# Design review: a minibinder for MTSA-10

The target is the mycobacterial secreted antigenic protein MTSA-10.

Target sequence: MSEMTTDVATLTSQAHRFEHIADELKESIRRVELTASGLLLAWRGQASLAAQAAIVLFRQAASHQVKQLNEISTKISTAAMHYQQTDSDQTSLLSAQMDF

Starting binder sequence: EFEDLLESLEDNRKRIRKKQKKKTKRFLKFLDKLEDGDFDPDREGAADKLLEMAGAFEATVKEFTKEQSDFLKKLKRFLDQ

Modelled complex:
């Protein structure tokens, strides 16, 4: 395999791994939400409000991280496609596609 | 060089996954202990600890935001000709 094909494969693999990390975090968020809903129904008073604020903060930060992980995965995948297009032969499949 | 950029990306990915797993696991484990039906834990102390853990996680998210931005700028520079 050429070095360019290996670089594209490496970028694509890293993109998938970032998506996997995002999926793991989504599962953790779901578990936090489930546990928190039970806990906060039973908790009352000022401590309950403070705990709720902490859970909201965690959820917001984690949701933002999920978006960032998926964003970098997308941007890496896009870079892999552009890298492959730049190194393609002038008689490549990309040239045939562009004629449409 | 591009190889250095790819190595940096892999290192950053592994580090973020490790921090993410550690902090979310600690947060969830603490929530599970609170839900375990004990209504007389130090509720003020418990809420403060949850907030501290959430803030620490938020700090790692902000750190990742900066690192992601820096990486994407380097990647764009290597790909722009």
């Amino acid at each position: 395999m050429s070095e360019m094909t290996t670089d594209v494969a490496t970028l694509t693999s890293q993109a998938h791994r970032f998506e996997h990390i995002a999926d793991e975090l989504k599962e953790s968020i779901r578990r936090v939400e489930l546990t928190a809903s039970g806990l906060l129904l039973a908790w009352r008073g000022q401590a309950s409000l403070a705990a709720q604020a902490a859970i909201v903060l965690f959820r917001q930060a984690a949701s933002h991280q999920v978006k960032q992980l998926n964003e970098i995965s997308t941007k890496i995948s896009t870079a892999a496609m552009h890298y492959q297009q730049t190194d393609s032969d002038q008689t490549s499949l990309l040239s045939a596609q562009m004629d449409f | 060089e591009f190889e250095d950029l790819l190595e940096s990306l892999e290192d950053n990915r592994k580090r973020i996954r490790k921090k993410q797993k550690k902090k979310t696991k600690r947060f969830l484990k603490f929530l599970d202990k609170l839900e375990d039906g004990d209504f007389d834990p130090d509720r003020e102390g418990a809420a403060d600890k949850l907030l501290e853990m959430a803030g620490a996680f938020e700090a790692t998210v902000k750190e990742f935001t900066k690192e992601q931005s820096d990486f994407l700028k380097k990647l764009k520079r290597f790909l722009d000709q």

Every structure and every effect on binding described here is computed, not measured.

## Round 1: R17K + A54I

In the starting design, the first parent, binder Arg17 lies against target Ile21 and forms a salt bridge with target Glu24. Binder Ala54 nestles against target Ala54, Leu57 and Phe58.

The R17K + A54I variant is predicted to lose much of its affinity. The lysine keeps target Ile21 but drops the salt bridge, and the isoleucine loses target Ala54. A branched side chain may crowd this close approach, though neither substitution is tested alone.

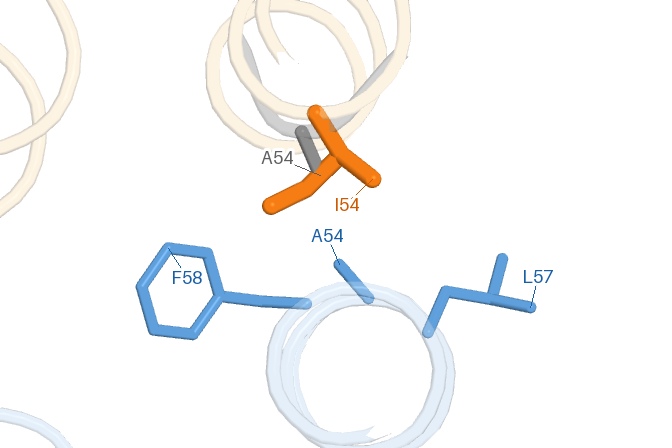
A54I beside target Ala54, Leu57 and Phe58, with the old side chain gray, the new one orange and target residues blue. In every panel, a dashed line is a polar contact in that particular model; the discussion ignores those that don't recur across predictions.

## Round 2: L9I

Leu9, on the binder's first helix, touches target Gln14, Phe18 and Ile76. Our calculations indicate that L9I strongly disfavors complex formation.

Isoleucine retains only target Gln14, and binder Phe64 also loses target Phe18. In this parent, branching nearer the backbone seems to leave a hydrophobic patch poorly covered.

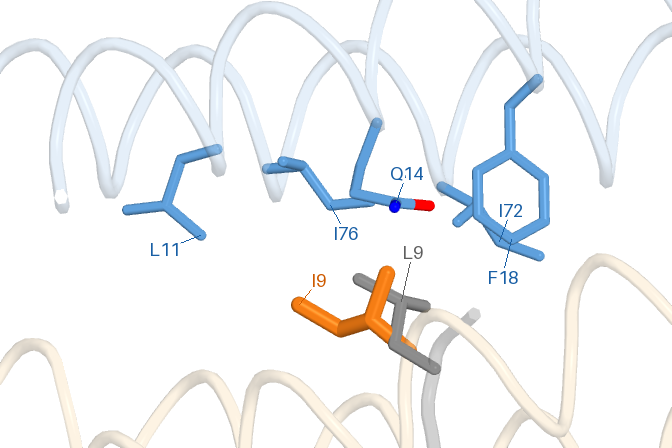
L9I with target Leu11, Gln14, Phe18, Ile72 and Ile76.

## Round 3: L9Q + F39I

Binder Leu9, against target Gln14, Phe18 and Ile76, changes together with Phe39, a binder loop residue with no lasting target contact. Think of the pair as a predicted downgrade to binding.

The glutamine only grazes target Gln14 and Phe18, and the isoleucine stays off the interface. A polar amide probably suits the hydrophobic patch poorly, although the loop substitution may contribute.

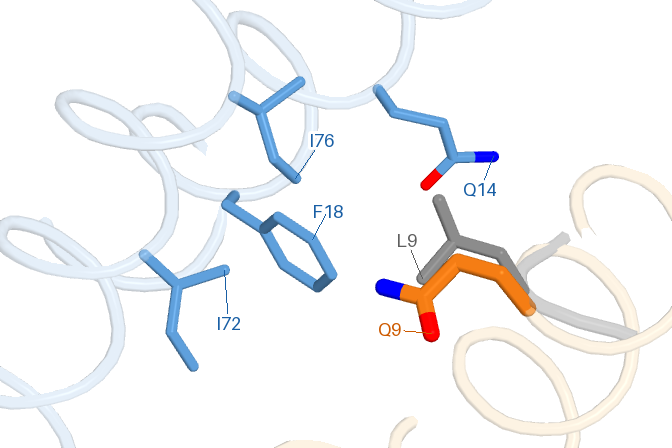
L9Q with target Gln14, Phe18, Ile72 and Ile76.

## Round 4: Q68R + L75K

On the second helix, binder Gln68 hydrogen-bonds to the backbone of target Gln68 and touches target Ile72, while binder Leu75 rests on target Ala79. This variant loses affinity in the model.

The arginine trades the hydrogen bond for a salt bridge with target Glu71, and the lysine finds no stable partner. The new charge pair apparently cannot repay the lost bond and nonpolar packing.

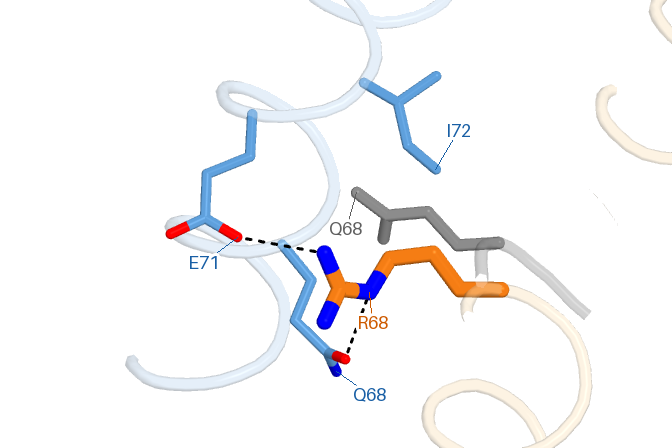
Q68R with target Gln68, Glu71 and Ile72.

## Round 5: N12F

Binder Asn12, on the first helix, makes no consistent contact with the target. The calculations indicate that N12F favors complex formation.

The new ring reaches target Phe18 and Ile72, and binder Ile16 picks up target Leu69, although binder Phe64 withdraws from target Phe18. Phenylalanine likely buries hydrophobic surface that the short, polar asparagine cannot. This variant becomes the parent.

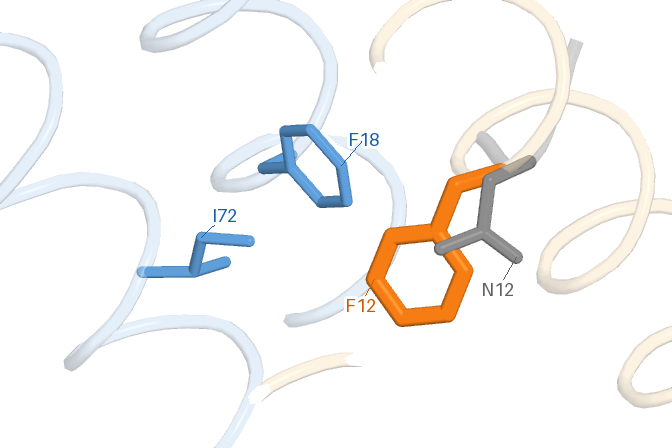
N12F with target Phe18 and Ile72.

## Round 6: L6K + D42S

Binder Leu6 sits against target Thr10 and Leu11, while Asp42 in the binder's loop brushes target Arg44 and Ala47. Think of these substitutions as a large downgrade to predicted binding.

The lysine holds only target Thr10, the serine has no regular contact, and binder Phe2 loses target Tyr83. Replacing nonpolar packing with a charge is a plausible cause, but the two effects cannot be separated.

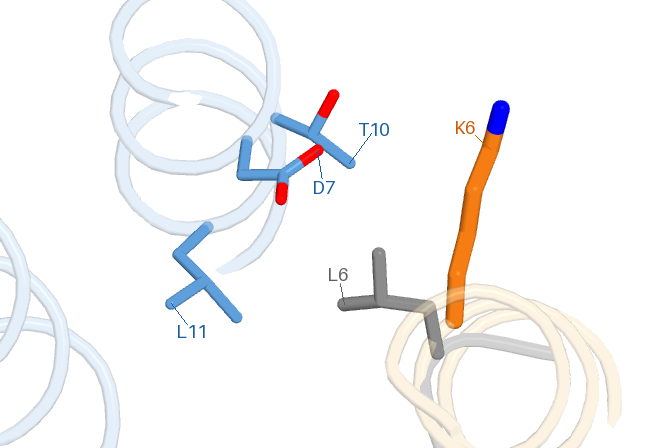
L6K with target Asp7, Thr10 and Leu11.

## Round 7: E35I + F57R

Binder Glu35 touches target Thr35, and binder Phe57, in the second helix, lies on target Phe58, Ala61 and Ala62. The variant suffers a steep loss of computed affinity.

The isoleucine adds target Leu39, but the arginine keeps none of the ring's contacts. The likelier cause is the charged group facing a nonpolar stretch that offers it no partner.

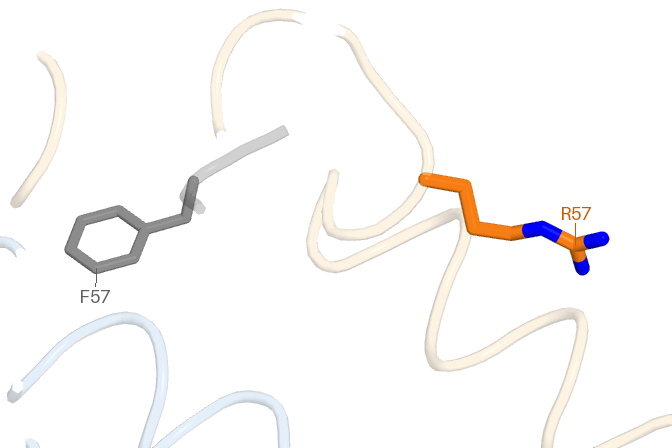
F57R, with the parent laid onto the new pose and no target residue near enough to draw.

## Round 8: P41A + L51M

Pro41 in the binder's loop leans on target Trp43, and Leu51 in the binder's second helix touches target Ala54. By our calculations, the pair favors complex formation.

The alanine gives up the tryptophan contact, while the methionine spans target Ala53 and Ala54. Binder Leu50 gains target Ala54 and Ile55, and binder Glu44 reaches target Ala47. A flexible methionine, a less constrained loop or both may let the helix settle closer. Both substitutions join N12F in the parent.

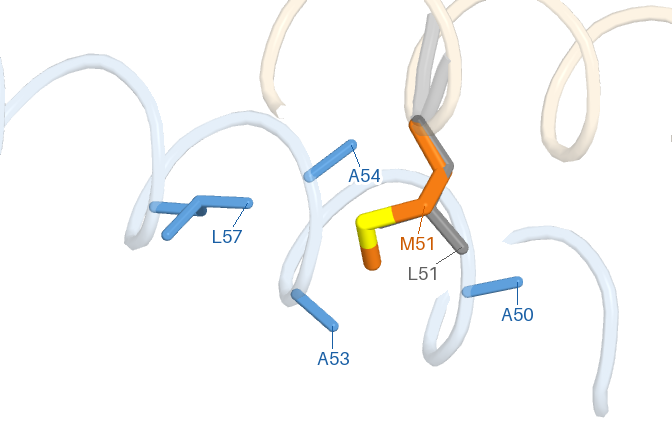
L51M with target Ala50, Ala53, Ala54 and Leu57.

## Round 9: R13G

Binder Arg13 hydrogen-bonds to target Gln14 and runs along target Arg17, Phe18 and Ile21. Think of R13G as neutral for predicted binding.

Glycine hardly reaches those residues, but binder Glu10 now meets target Gln14 and Arg17, and binder Ile16 meets target Ile21. These contacts, with relief of the repulsion between arginines, may offset the loss.

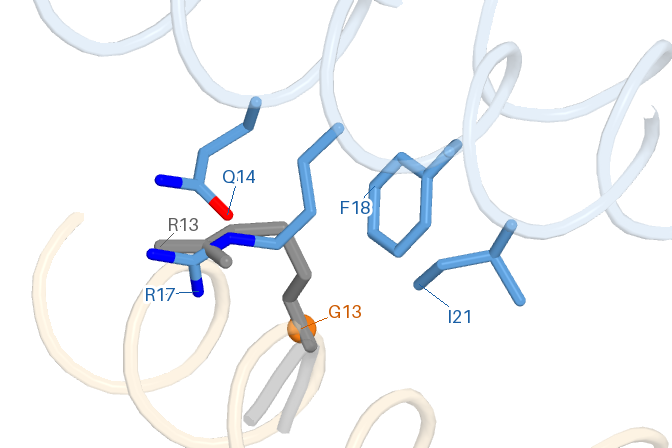
R13G with target Gln14, Arg17, Phe18 and Ile21.

## Round 10: K14S + L34F

Binder Lys14 is off the interface, whereas binder Leu34, late in the first helix, contacts target Leu39 and Trp43. The K14S + L34F variant is expected to lose affinity.

The serine also stays clear of the target. The ring keeps target Trp43 but exchanges target Leu39 for Ala51, suggesting that it fits the leucine's space awkwardly.

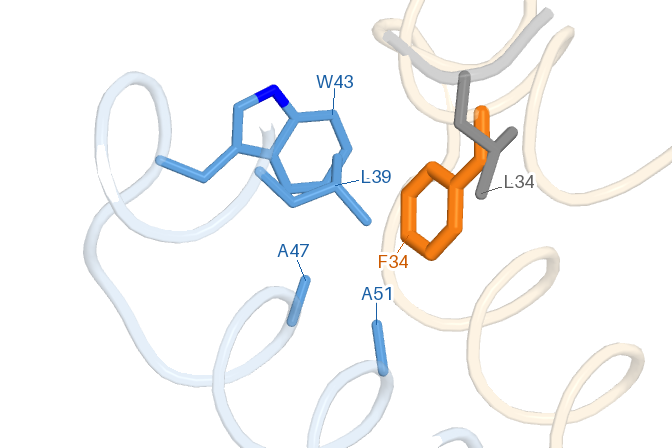
L34F with target Leu39, Trp43, Ala47 and Ala51.

## Round 11: L34F + D80N

Binder Leu34, against target Leu39 and Trp43, now changes alongside binder Asp80, which has no lasting target contact. The calculations indicate that this pair disfavors complex formation.

The ring keeps both partners and the asparagine gains none, but binder Glu44 loses target Ala47 and binder Leu50 loses target Ile55. The extra bulk may disturb neighboring packing.

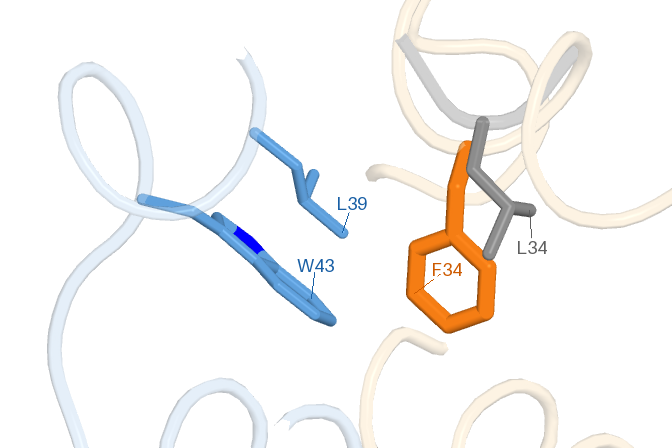
L34F with target Leu39 and Trp43.

## Round 12: L9F

An aromatic ring replaces binder Leu9, which still touches target Gln14, Phe18 and Ile76. Think of L9F as a downgrade to modelled binding.

Only the contact with target Ile76 survives, and nearby binder Phe2 and Leu6 lose target Tyr83 and Leu11, respectively. The rigid ring is probably too large to sit as leucine does.

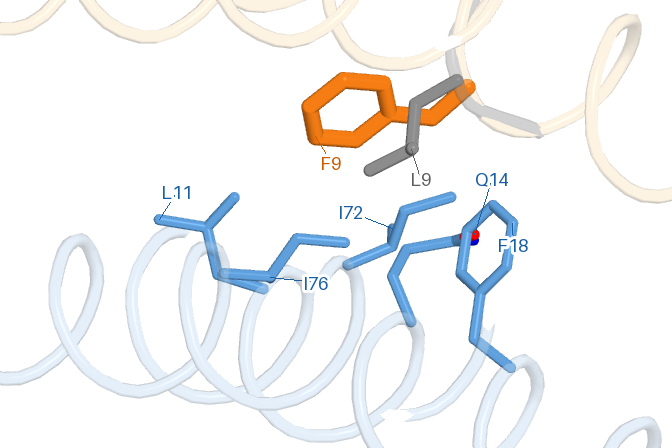
L9F with target Leu11, Gln14, Phe18, Ile72 and Ile76.

## Round 13: L34F + L79V

Binder Leu34 meets target Leu39 and Trp43, and Leu79, near the binder's C-terminus, meets target Ala79. The variant loses predicted affinity.

Both new residues keep those contacts, and the ring adds target Ala51, but binder Leu50 again loses target Ile55. L34F is never isolated, yet setbacks with three different companions make it the likely cause.

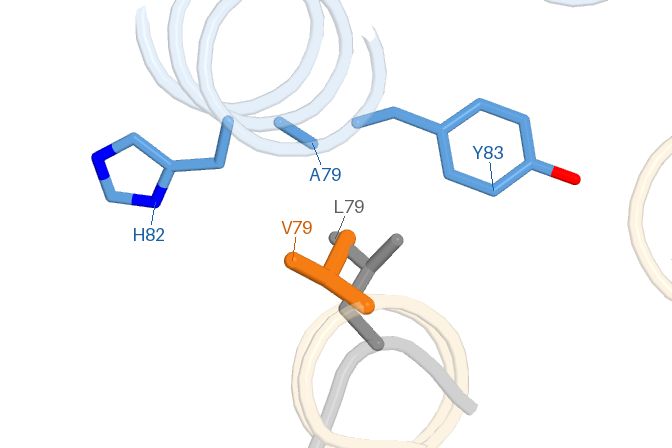
L79V with target Ala79, His82 and Tyr83.

## Round 14: F2M + L9W

Binder Phe2 touches target Asp7, Leu11 and Tyr83, close to where binder Leu9 meets target Gln14, Phe18 and Ile76. Our calculations indicate that the pair heavily disfavors complex formation.

The binder adopts another pose, with the methionine on target Ala47 and the tryptophan on target Phe58. Tryptophan may overfill the original site just as the terminal aromatic contact is removed.

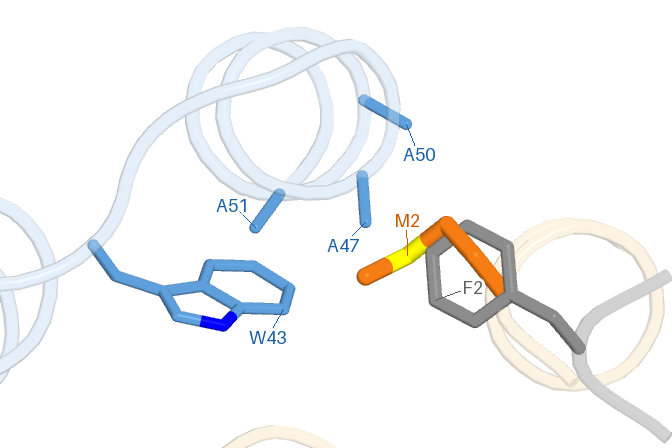
F2M, with the parent laid onto the new pose, beside target Trp43, Ala47, Ala50 and Ala51.

## Round 15: L9I

Isoleucine again replaces binder Leu9 against target Gln14, Phe18 and Ile76, now in a parent carrying N12F + P41A + L51M. Think of it here as neutral for computed binding.

Unlike in round 2, isoleucine keeps all of the leucine's partners. Binder Phe12 may now secure this patch enough to tolerate the different branching, so a substitution's effect can depend on its parent.

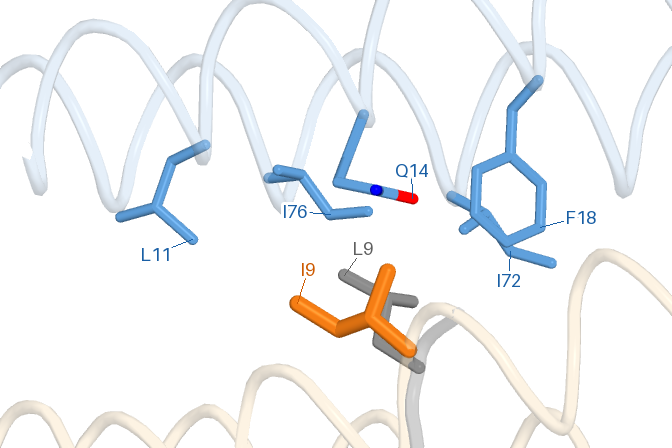
L9I with target Leu11, Gln14, Phe18, Ile72 and Ile76.

## Round 16: F64T

In this parent, binder Phe64 only skims target Gln65 and Gln68. The F64T variant is predicted to keep about the same affinity.

Threonine hydrogen-bonds to target Gln65. The ring seems to contribute little by now, so a small polar residue can serve beside these amides.

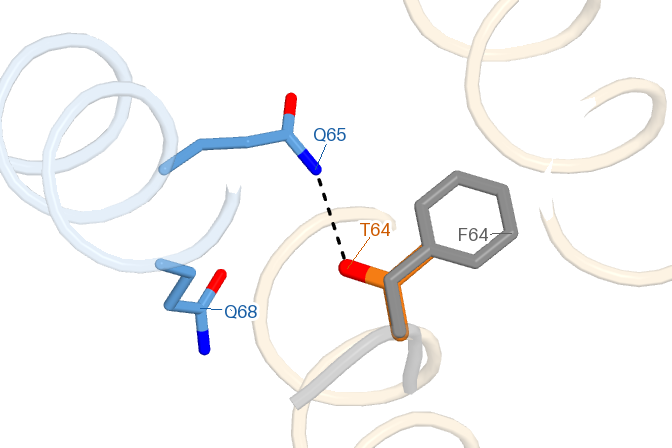
F64T with target Gln65 and Gln68.

## Round 17: E58A

Binder Glu58 lies against target Leu57 and Ala61. The calculations indicate that E58A is roughly neutral toward complex formation.

Alanine retains target Leu57 only. The glutamate has no salt bridge to the target, which may explain why its charge is dispensable.

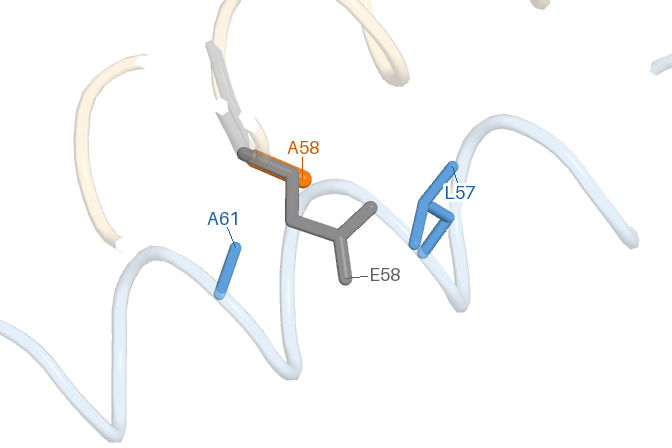
E58A with target Leu57 and Ala61.

## Round 18: R17D

This substitution reverses the charge of binder Arg17, which touches target Ile21 and pairs with target Glu24. Think of R17D as making little difference to predicted binding.

Aspartate keeps target Ile21 and brings a like charge near target Glu24, but binder Lys21 takes over the salt bridge, which probably compensates.

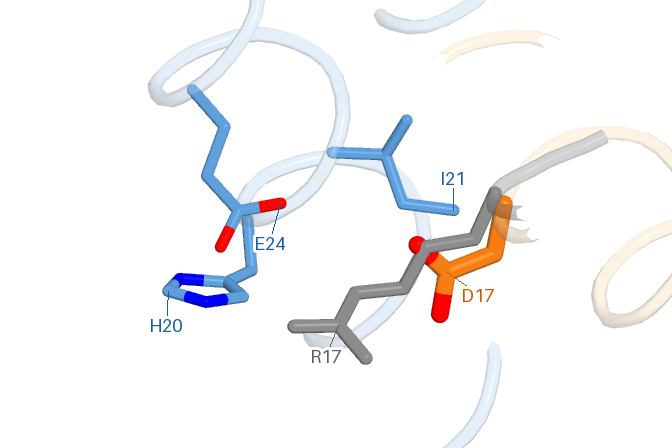
R17D with target His20, Ile21 and Glu24.

## Round 19: L34D + R43V

Binder Leu34 contacts target Leu39 and Trp43, and binder Arg43, early in the second helix, rests on the same tryptophan. The variant loses a great deal of modelled affinity.

Those contacts persist and the valine adds target Ala47, while binder Asp32 loses its hydrogen bond to target Thr35 and some N-terminal packing disappears. Contacts at the substituted positions do not explain the drop, though burying a carboxylate against hydrophobic residues could.

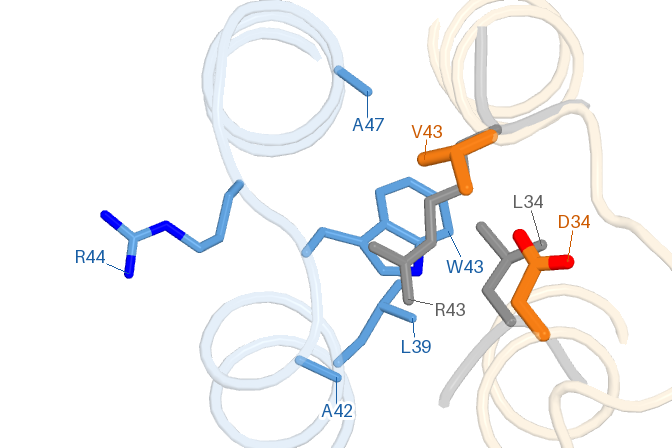
L34D + R43V with target Leu39, Ala42, Trp43, Arg44 and Ala47.

## The final design

The best design is the parent from round 8, N12F + P41A + L51M, which is predicted to bind far better than the start.

Final sequence: EFEDLLESLEDFRKRIRKKQKKKTKRFLKFLDKLEDGDFDADREGAADKLMEMAGAFEATVKEFTKEQSDFLKKLKRFLDQ

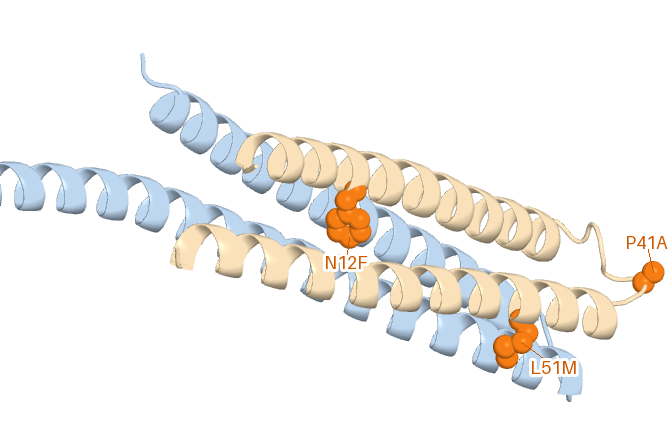
The final complex, with the target pale blue, the binder pale orange and the side chains of N12F + P41A + L51M as orange spheres.

## What MTSA-10 wants from a binder

The predictions favor two helices laying well-fitted nonpolar side chains along the target's helices. The clearest gain comes from covering target Phe18 and Ile72 with phenylalanine at binder position 12. Beside it, leucine is the most dependable choice at binder position 9: isoleucine is tolerated only in the later parent, and variants with polar or aromatic residues there fare worse.

Evidence from paired substitutions is less direct. It favors binder Ala41 together with Met51, the latter against target Ala53 and Ala54. It also supports keeping binder Phe57 on target Phe58, binder Leu34 on target Leu39 and Trp43, and the binder's Phe2, Leu6, Leu75 and small Ala54.

The predictions argue against charges at binder positions 6, 34, 57 and 75, and against added bulk at 9, 34 and possibly 54. Binder positions 13, 17, 58 and 64 each accept a very different residue with little computed effect, although those substitutions are tested only singly and none is carried forward.